Designing a nanobody against an anti-sigma factor antagonist

The target is an anti-sigma factor antagonist from Chloroflexota, or possibly one domain of it. Its binding site spans helices and loops that mix hydrophobic, polar and charged side chains.

Target sequence: MEITITTTGVIDQIIITGSIDALTAPQLINTINAHIHDGHPNVIADFSKVEFMSSAGLRAILASVKEARANGGDFRLAAPQPNVEKVLKMSGFHNIVKVFTNVDDALASFESQNNG

Starting nanobody sequence: EVQLVESGGGLVQAGGSLRLSCAASGFAVSSNDSYWYRQAPGKEREWVAAITKYGDLFYADSVKGRFTISRDNSKNTVYLQMNSLKPEDTAVYYCNVDYEDDDGTHTDYWGQGTQVTVSS

Predicted complex (target, then binder):
């Protein structure tokens, strides 16, 4: 699993490549939480290169959502592949986290939040 | 006492086939998500295949079309059929189950692993 982070203004875009599973999720959480605690609680998780997400991975992503919100921000998903989107829907995760077809829509959603 | 025991590993020539088994005790595989992982020498352990409690199947791109995960609920066993094996498939293969108890608490259980060696 590879993690690349790009910051735009106050928003961190986190590009995840590979599988989010019981073995890789701890590194991902530690990386995300470090950024949240360093004053970057507005996160877009770019899932365009996520091959698979296990149920352990889903639970870890939920923990990061709670951490971002506890620090005054939000955690939003962009561009999930069809198999990952199925997992998100079956778990009811769409009721908890905002999910977008692409990163640009996810970025725009933070400006709508500020206007709203 | 939850237990997972892998078997079926061994030495095989490139292009050959092996079938791995993961026999579970202490819980029903039919009620939980099951996974295969592997660890090649000097590499991190990586996900290979999944079968959900609902029967949905998922594969890593590196094995798609060559490996098949399946489950036999009557034997409480998860299988990994590995065809068209390559030297790059040489690894210790691990069974993993995401066990959910009656309270909804999740625990990951792991087998001890079984060695697969693919000679060129």
């Amino acid at each position: 699993m590879e993690i690349t982070i790009t910051t735009t203004g106050v928003i961190d875009q986190i590009i995840i490549t590979g599988s989010i599973d019981a073995l890789t999720a701890p590194q991902l959480i530690n990386t995300i939480n470090a950024h949240i605690h360093d004053g970057h609680p507005n996160v877009i998780a770019d899932f365009s290169k996520v091959e698979f997400m296990s149920s352990a991975g889903l639970r870890a992503i939920l923990a990061s959502v709670k951490e971002a919100r506890a620090n005054g921000g939000d955690f939003r998903l962009a561009a999930p592949q069809p198999n990952v989107e199925k997992v998100l829907k079956m778990s009811g995760f769409h009721n908890i986290v905002k999910v977008f077809t692409n990163v640009d829509d996810a970025l725009a959603s933070f400006e709508s939040q500020n206007n709203g | 006492e939850v237990q997972l025991v892998e078997s079926g590993g061994g030495l095989v020539q490139a292009g050959g086939s092996l079938r791995l088994s993961c026999a579970a005790s202490g819980f029903a595989v039919s009620s939980n998500d099951s996974y295969w992982y592997r660890q090649a020498p000097g590499k991190e352990r990586e996900w290979v295949a999944a079968i959900t409690k609902y029967g949905d199947l998922f594969y890593a791109d590196s094995v798609k079309g060559r490996f098949t995960i399946s489950r036999d609920n009557s034997k409480n066993t998860v299988y990994l059929q590995m065809n068209s094996l390559k030297p790059e498939d040489t690894a210790v293969y691990y069974c993993n189950v995401d066990y959910e108890d009656d309270d909804g608490t999740h625990t990951d259980y792991w087998g001890q692993g079984t060695q697969v060696t693919v000679s060129s």

Numbering runs sequentially along each chain, not by an antibody scheme. The target's helices supply S55, A56, R59, N83, V87 and M90 to the site, and its loops supply S19, D21, A22, L23, E51, F52 and S54. All structures and outcomes here are computed, so experiments might tell a different story. Each step makes a substitution in the working design, the best nanobody so far.

Step 1. Binder D33, in CDR1, only grazes target S55. Would D33N be a step backward?

Result: Yes, predicted binding worsens, and D33 stays. The variant has no reliable pose, but asparagine is close to aspartate in size, so the lost charge may matter.

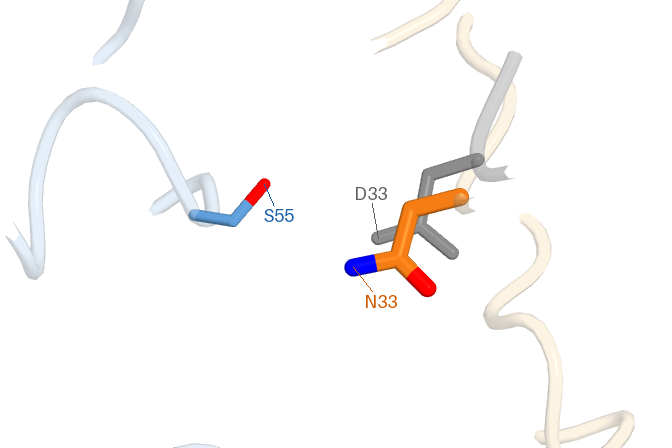
D33N beside target S55, with the old side chain gray, the new one orange and target residues blue. Here and below, any dashes link polar atoms that lie close in one sampled model; some don't hold up in repeat predictions, and the text doesn't count them.

Step 2. Binder H106, in CDR3, lies against target R59 and hydrogen-bonds to it. Is H106I a help, a hindrance or neither?

Result: A hindrance to predicted binding, so it is dropped. The new contacts are uncertain. A branched aliphatic chain may suit arginine's flat end less well than a ring does.

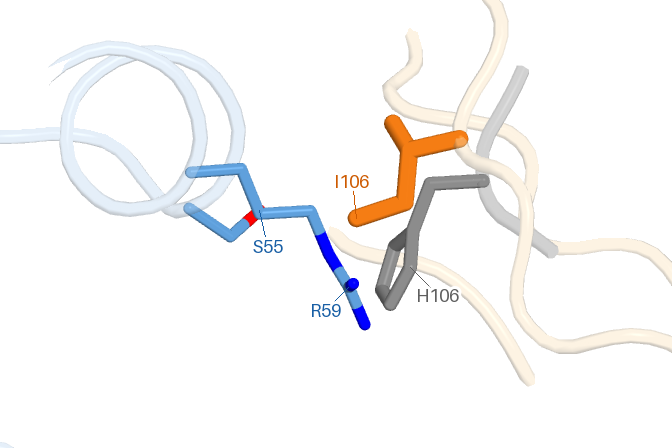
H106I with target S55 and R59.

Step 3. Binder S34, in CDR1, has no steady contact with the target. Is S34M an upgrade over the working design?

Result: Yes, it is a predicted upgrade and is carried forward. Methionine makes no lasting contact either, so the contacts do not explain the gain.

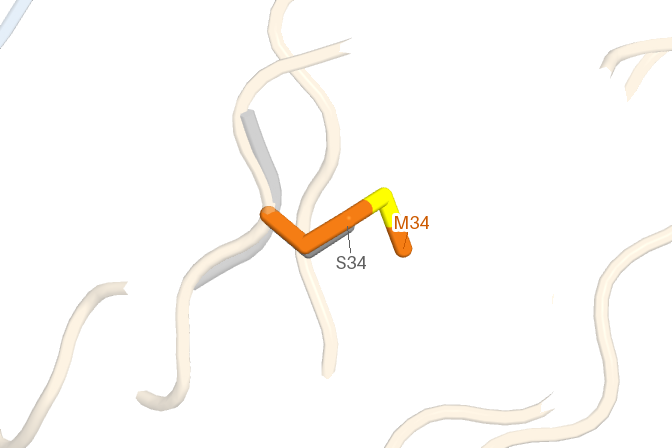
S34M, with no target residue near enough to draw.

Step 4. Binder Y35, in CDR1, rests on target F52 and S54 and hydrogen-bonds to the side chain and backbone of target S55. In what direction, if any, would Y35R move binding?

Result: Sharply downward in the prediction, and Y35 stays. No dependable pose emerges. A flexible, charged arginine probably cannot replace the ring's packing on target F52.

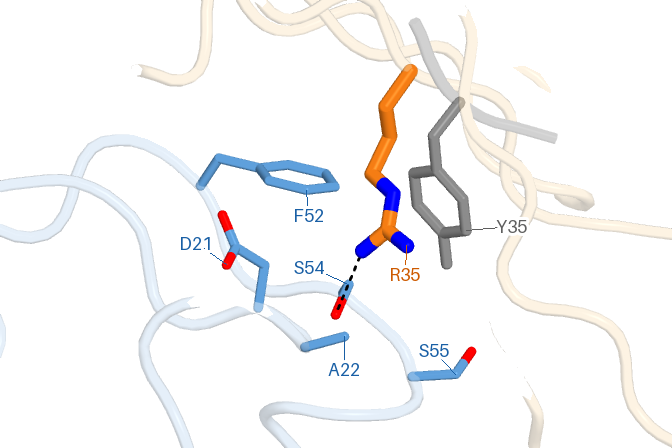
Y35R with target D21, A22, F52, S54 and S55.

Step 5. Binder D103, in CDR3, does not consistently touch the target. Would D103Y set the binder back?

Result: No, predicted binding more or less stands still, and D103 remains. Tyrosine also finds no steady partner, suggesting that this position lies outside the interface.

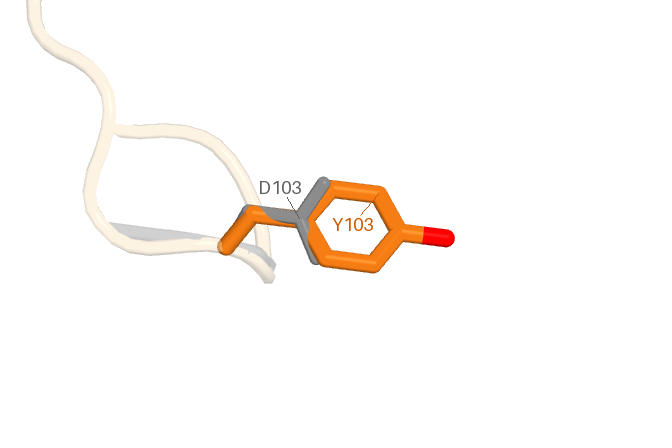
D103Y, with no target residue close enough to show.

Step 6. Binder F58, in CDR2, nestles against target F52, N83 and V87. What is your verdict on F58V: help, hindrance or neither?

Result: A large predicted hindrance, and it is discarded. The variant cannot be placed with confidence. Valine is probably too small to cover the surface that the ring spans.

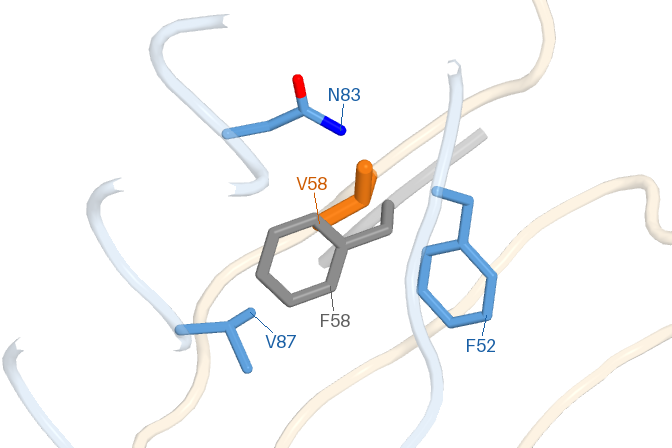
F58V with target F52, N83 and V87.

Step 7. Binder D33 still just brushes target S55. Does D33Q improve on the working design?

Result: No, it is a steep predicted downgrade and is left behind. There is no trustworthy pose to inspect, but extra length may compound the loss of charge.

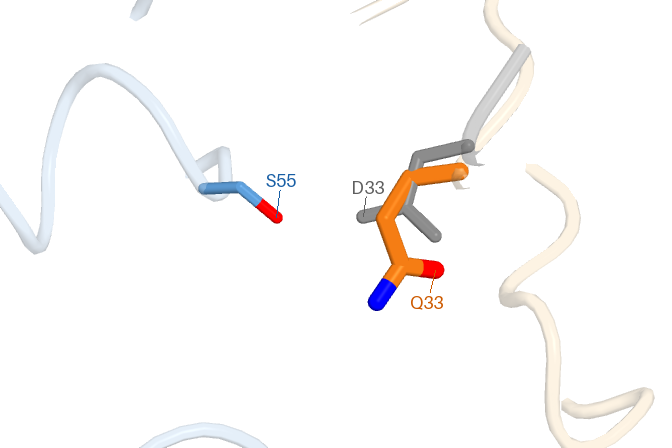
D33Q near target S55.

Step 8. Binder D108, in CDR3, makes only glancing contact with target A22. Which way, if any, would D108Q move binding?

Result: Strongly upward in the prediction, and it joins the working design. Glutamine packs against target A22, and binder Y37 gains a hydrogen bond to target D21. Meanwhile, binder Y35 loses its hydrogen bonds to target S55, and binder D56 stops packing on target M90. A longer, neutral side chain plausibly sits better against alanine than a carboxylate, which is costly to shield from water.

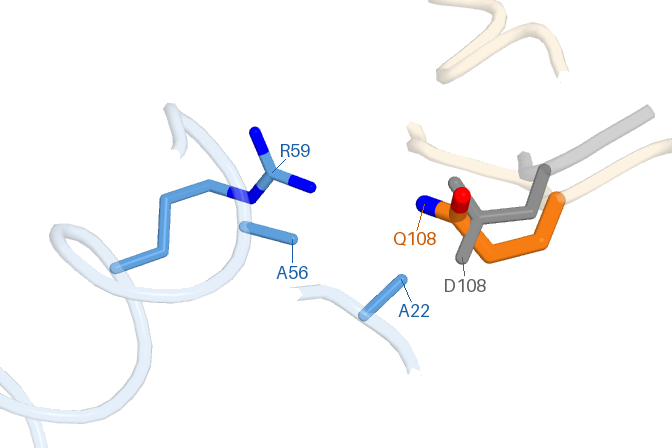
D108Q with target A22, A56 and R59.

Step 9. Binder D98, in CDR3, forms a salt bridge with target R59. Would D98Y be a step backward?

Result: Yes, predicted binding worsens greatly, so D98 is retained. The pose is uncertain, but tyrosine cannot preserve the charge pairing, and its bulk may crowd the site.

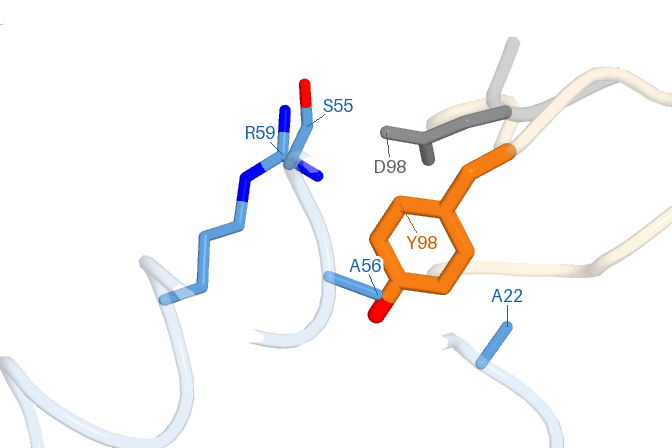
D98Y with target A22, S55, A56 and R59.

Step 10. In the current working design, D33 hydrogen-bonds to target S55. Does D33G help, hinder or do neither?

Result: It hinders predicted binding severely and is dropped. Glycine holds no steady target contact. The missing hydrogen bond is a likely cost, and a looser loop may add to it.

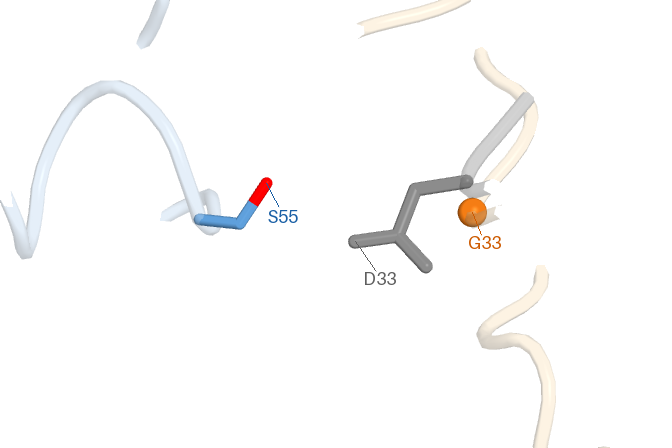
D33G near target S55.

Step 11. Binder D56, in CDR2, forms a salt bridge with target K86 in the starting design but now only skims K86 and M90. Is D56N an upgrade?

Result: Yes, predicted binding improves, and the substitution is kept. Asparagine lightly touches target M90, while binder W47 loses its packing on target S19. No new contact explains the gain, though shedding a poorly paired charge beside methionine may help.

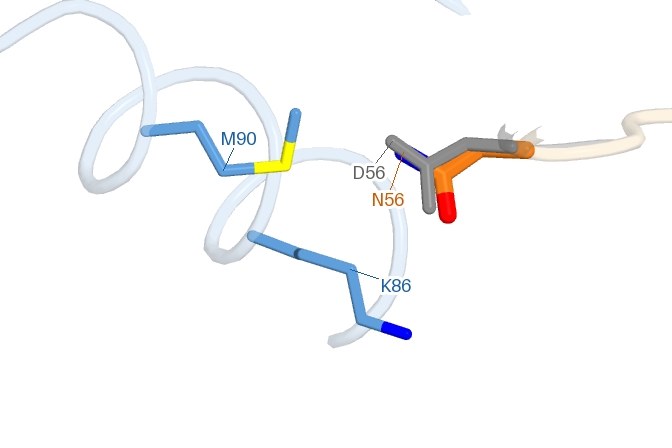
D56N with target K86 and M90.

Step 12. Binder F58 now lies against target F52 and V87. In what direction, if any, would F58V move binding in this updated design?

Result: Downward, as modelled, so F58 stays. Valine keeps contact with target F52 but loses V87, which supports the idea that reach matters here.

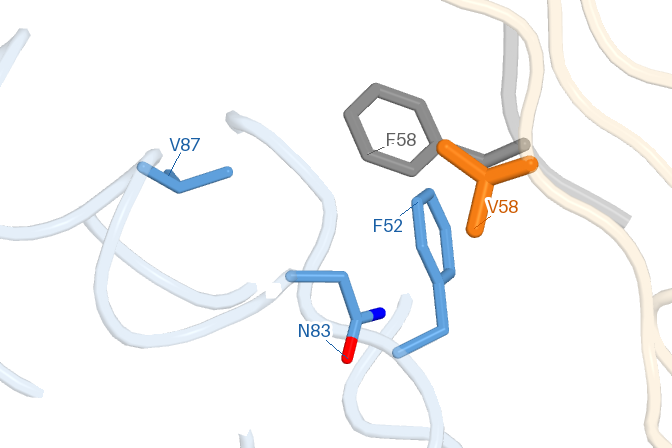
F58V alongside target F52, N83 and V87.

Step 13. Binder D33 retains its hydrogen bond to target S55. Would D33M be a setback?

Result: Yes, computed binding worsens, and it is set aside. Methionine rests on target F52 instead. Binder Y35 and D98 gain hydrogen bonds to target S55, and D98 also bonds to the backbone of target A56, but binder Y37 loses its bond to target D21. The gains apparently fail to repay the losses.

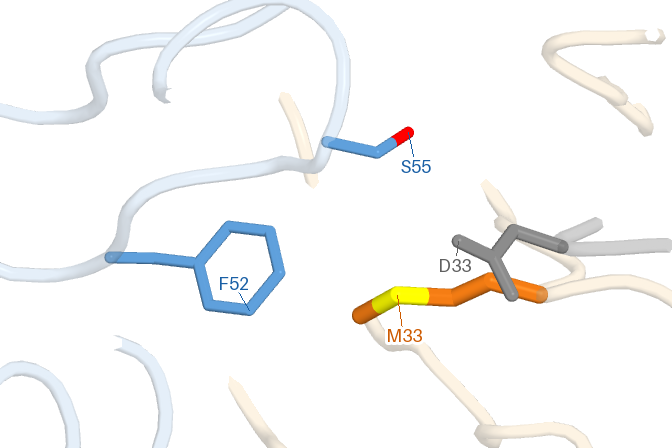
D33M with target F52 and S55.

Step 14. The ring of binder F58 spans target F52 and V87. How would you judge F58I: help, hindrance or neither?

Result: A major hindrance to predicted binding, and it is not kept. Isoleucine, like valine, packs only against target F52. Hydrophobicity seems insufficient without the ring's length and shape.

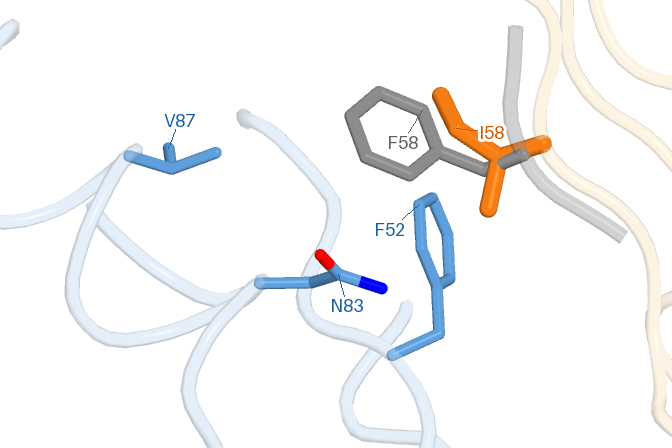
F58I with target F52, N83 and V87.

Step 15. Binder D33 has target S55 as its hydrogen-bond partner. Is D33F an upgrade over the working design?

Result: No, it is a predicted downgrade, and D33 remains. Phenylalanine leans on target S55, to which binder Y35 and D98 gain hydrogen bonds, while binder Y37 loses its bond to target D21. As with methionine, nonpolar contact seems a poor trade for the short carboxylate.

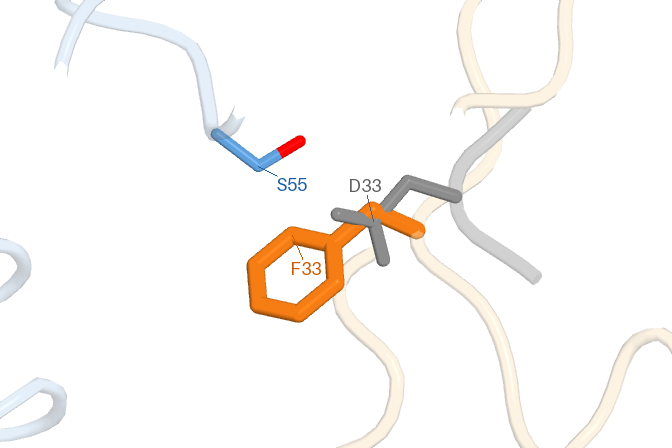
D33F near target S55.

Step 16. Binder H106 both packs against and hydrogen-bonds to target R59. Which way, if any, would H106Y shift binding?

Result: Predicted binding stays about where it is, and H106 is kept. Tyrosine preserves the packing without the hydrogen bond. Given the earlier loss with isoleucine, a flat ring may matter more than that bond.

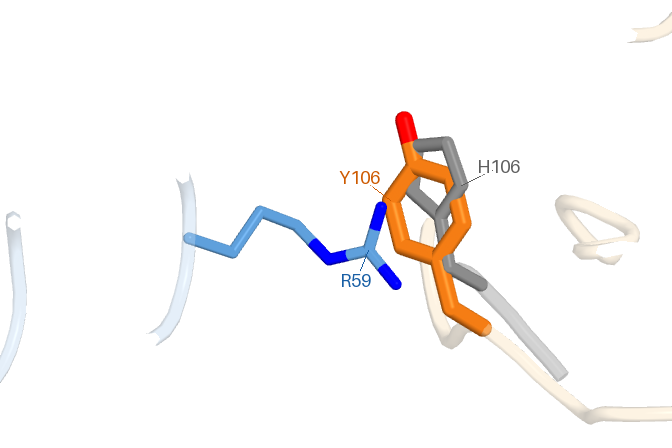
H106Y beside target R59.

Step 17. Binder N56 scarcely reaches target M90. Would N56F be a step backward?

Result: No, the prediction is more like standing still, and N56 stays. Phenylalanine settles against target M90, and binder W47 regains its packing on target S19, without clear benefit. Since such different neutral residues fare alike, removing the charge may be what counts here.

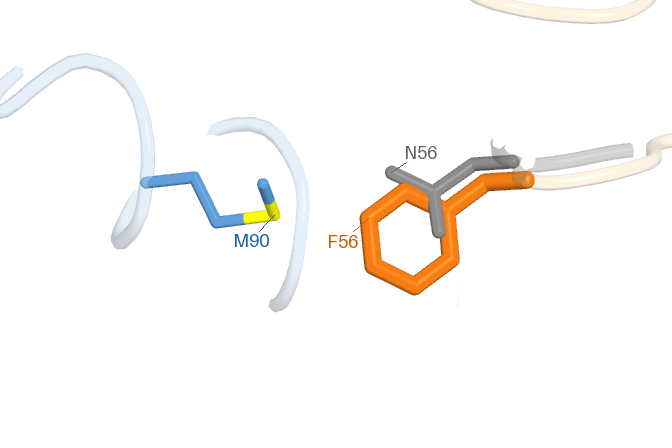
N56F beside target M90.

The best design overall carries S34M+D56N+D108Q. It is predicted to bind far better than the starting nanobody, and its interface is modelled with confidence.

Final sequence: EVQLVESGGGLVQAGGSLRLSCAASGFAVSSNDMYWYRQAPGKEREWVAAITKYGNLFYADSVKGRFTISRDNSKNTVYLQMNSLKPEDTAVYYCNVDYEDDDGTHTQYWGQGTQVTVSS

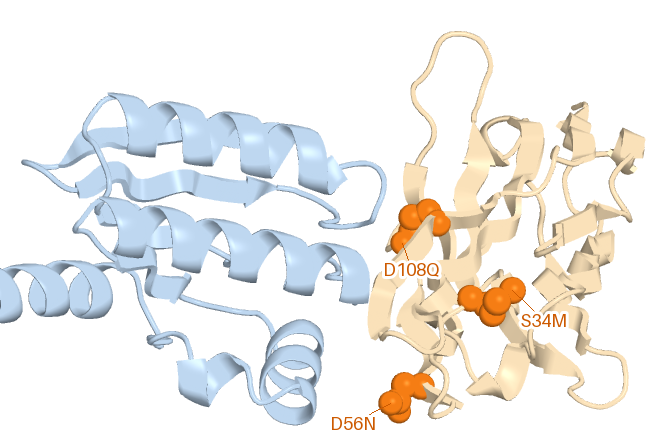
The whole final complex, with the target pale blue, the binder pale orange and the side chains of S34M+D56N+D108Q as orange spheres.

Against this target, the predictions favor a largely aromatic surface around target F52, built from binder Y35, W47, A50 and F58, with F58 also reaching target V87. The nanobody's framework does much of the work: its Y37, R45 and W110 cover target L23, and Y37 hydrogen-bonds to target D21. The backbone of binder D61 bonds to target E51, despite their like charges.

In the binder's loops, the predictions favor aspartate at 33 for target S55, aspartate at 98 and a ring at 106 for target R59, and glutamine at 108 against target A22. They also prefer a neutral residue at 56 and, for reasons the contacts do not reveal, methionine at 34. They argue against replacing binder D33, putting arginine at 35 or tyrosine at 98, and trading the rings at 58 or 106 for branched aliphatic side chains.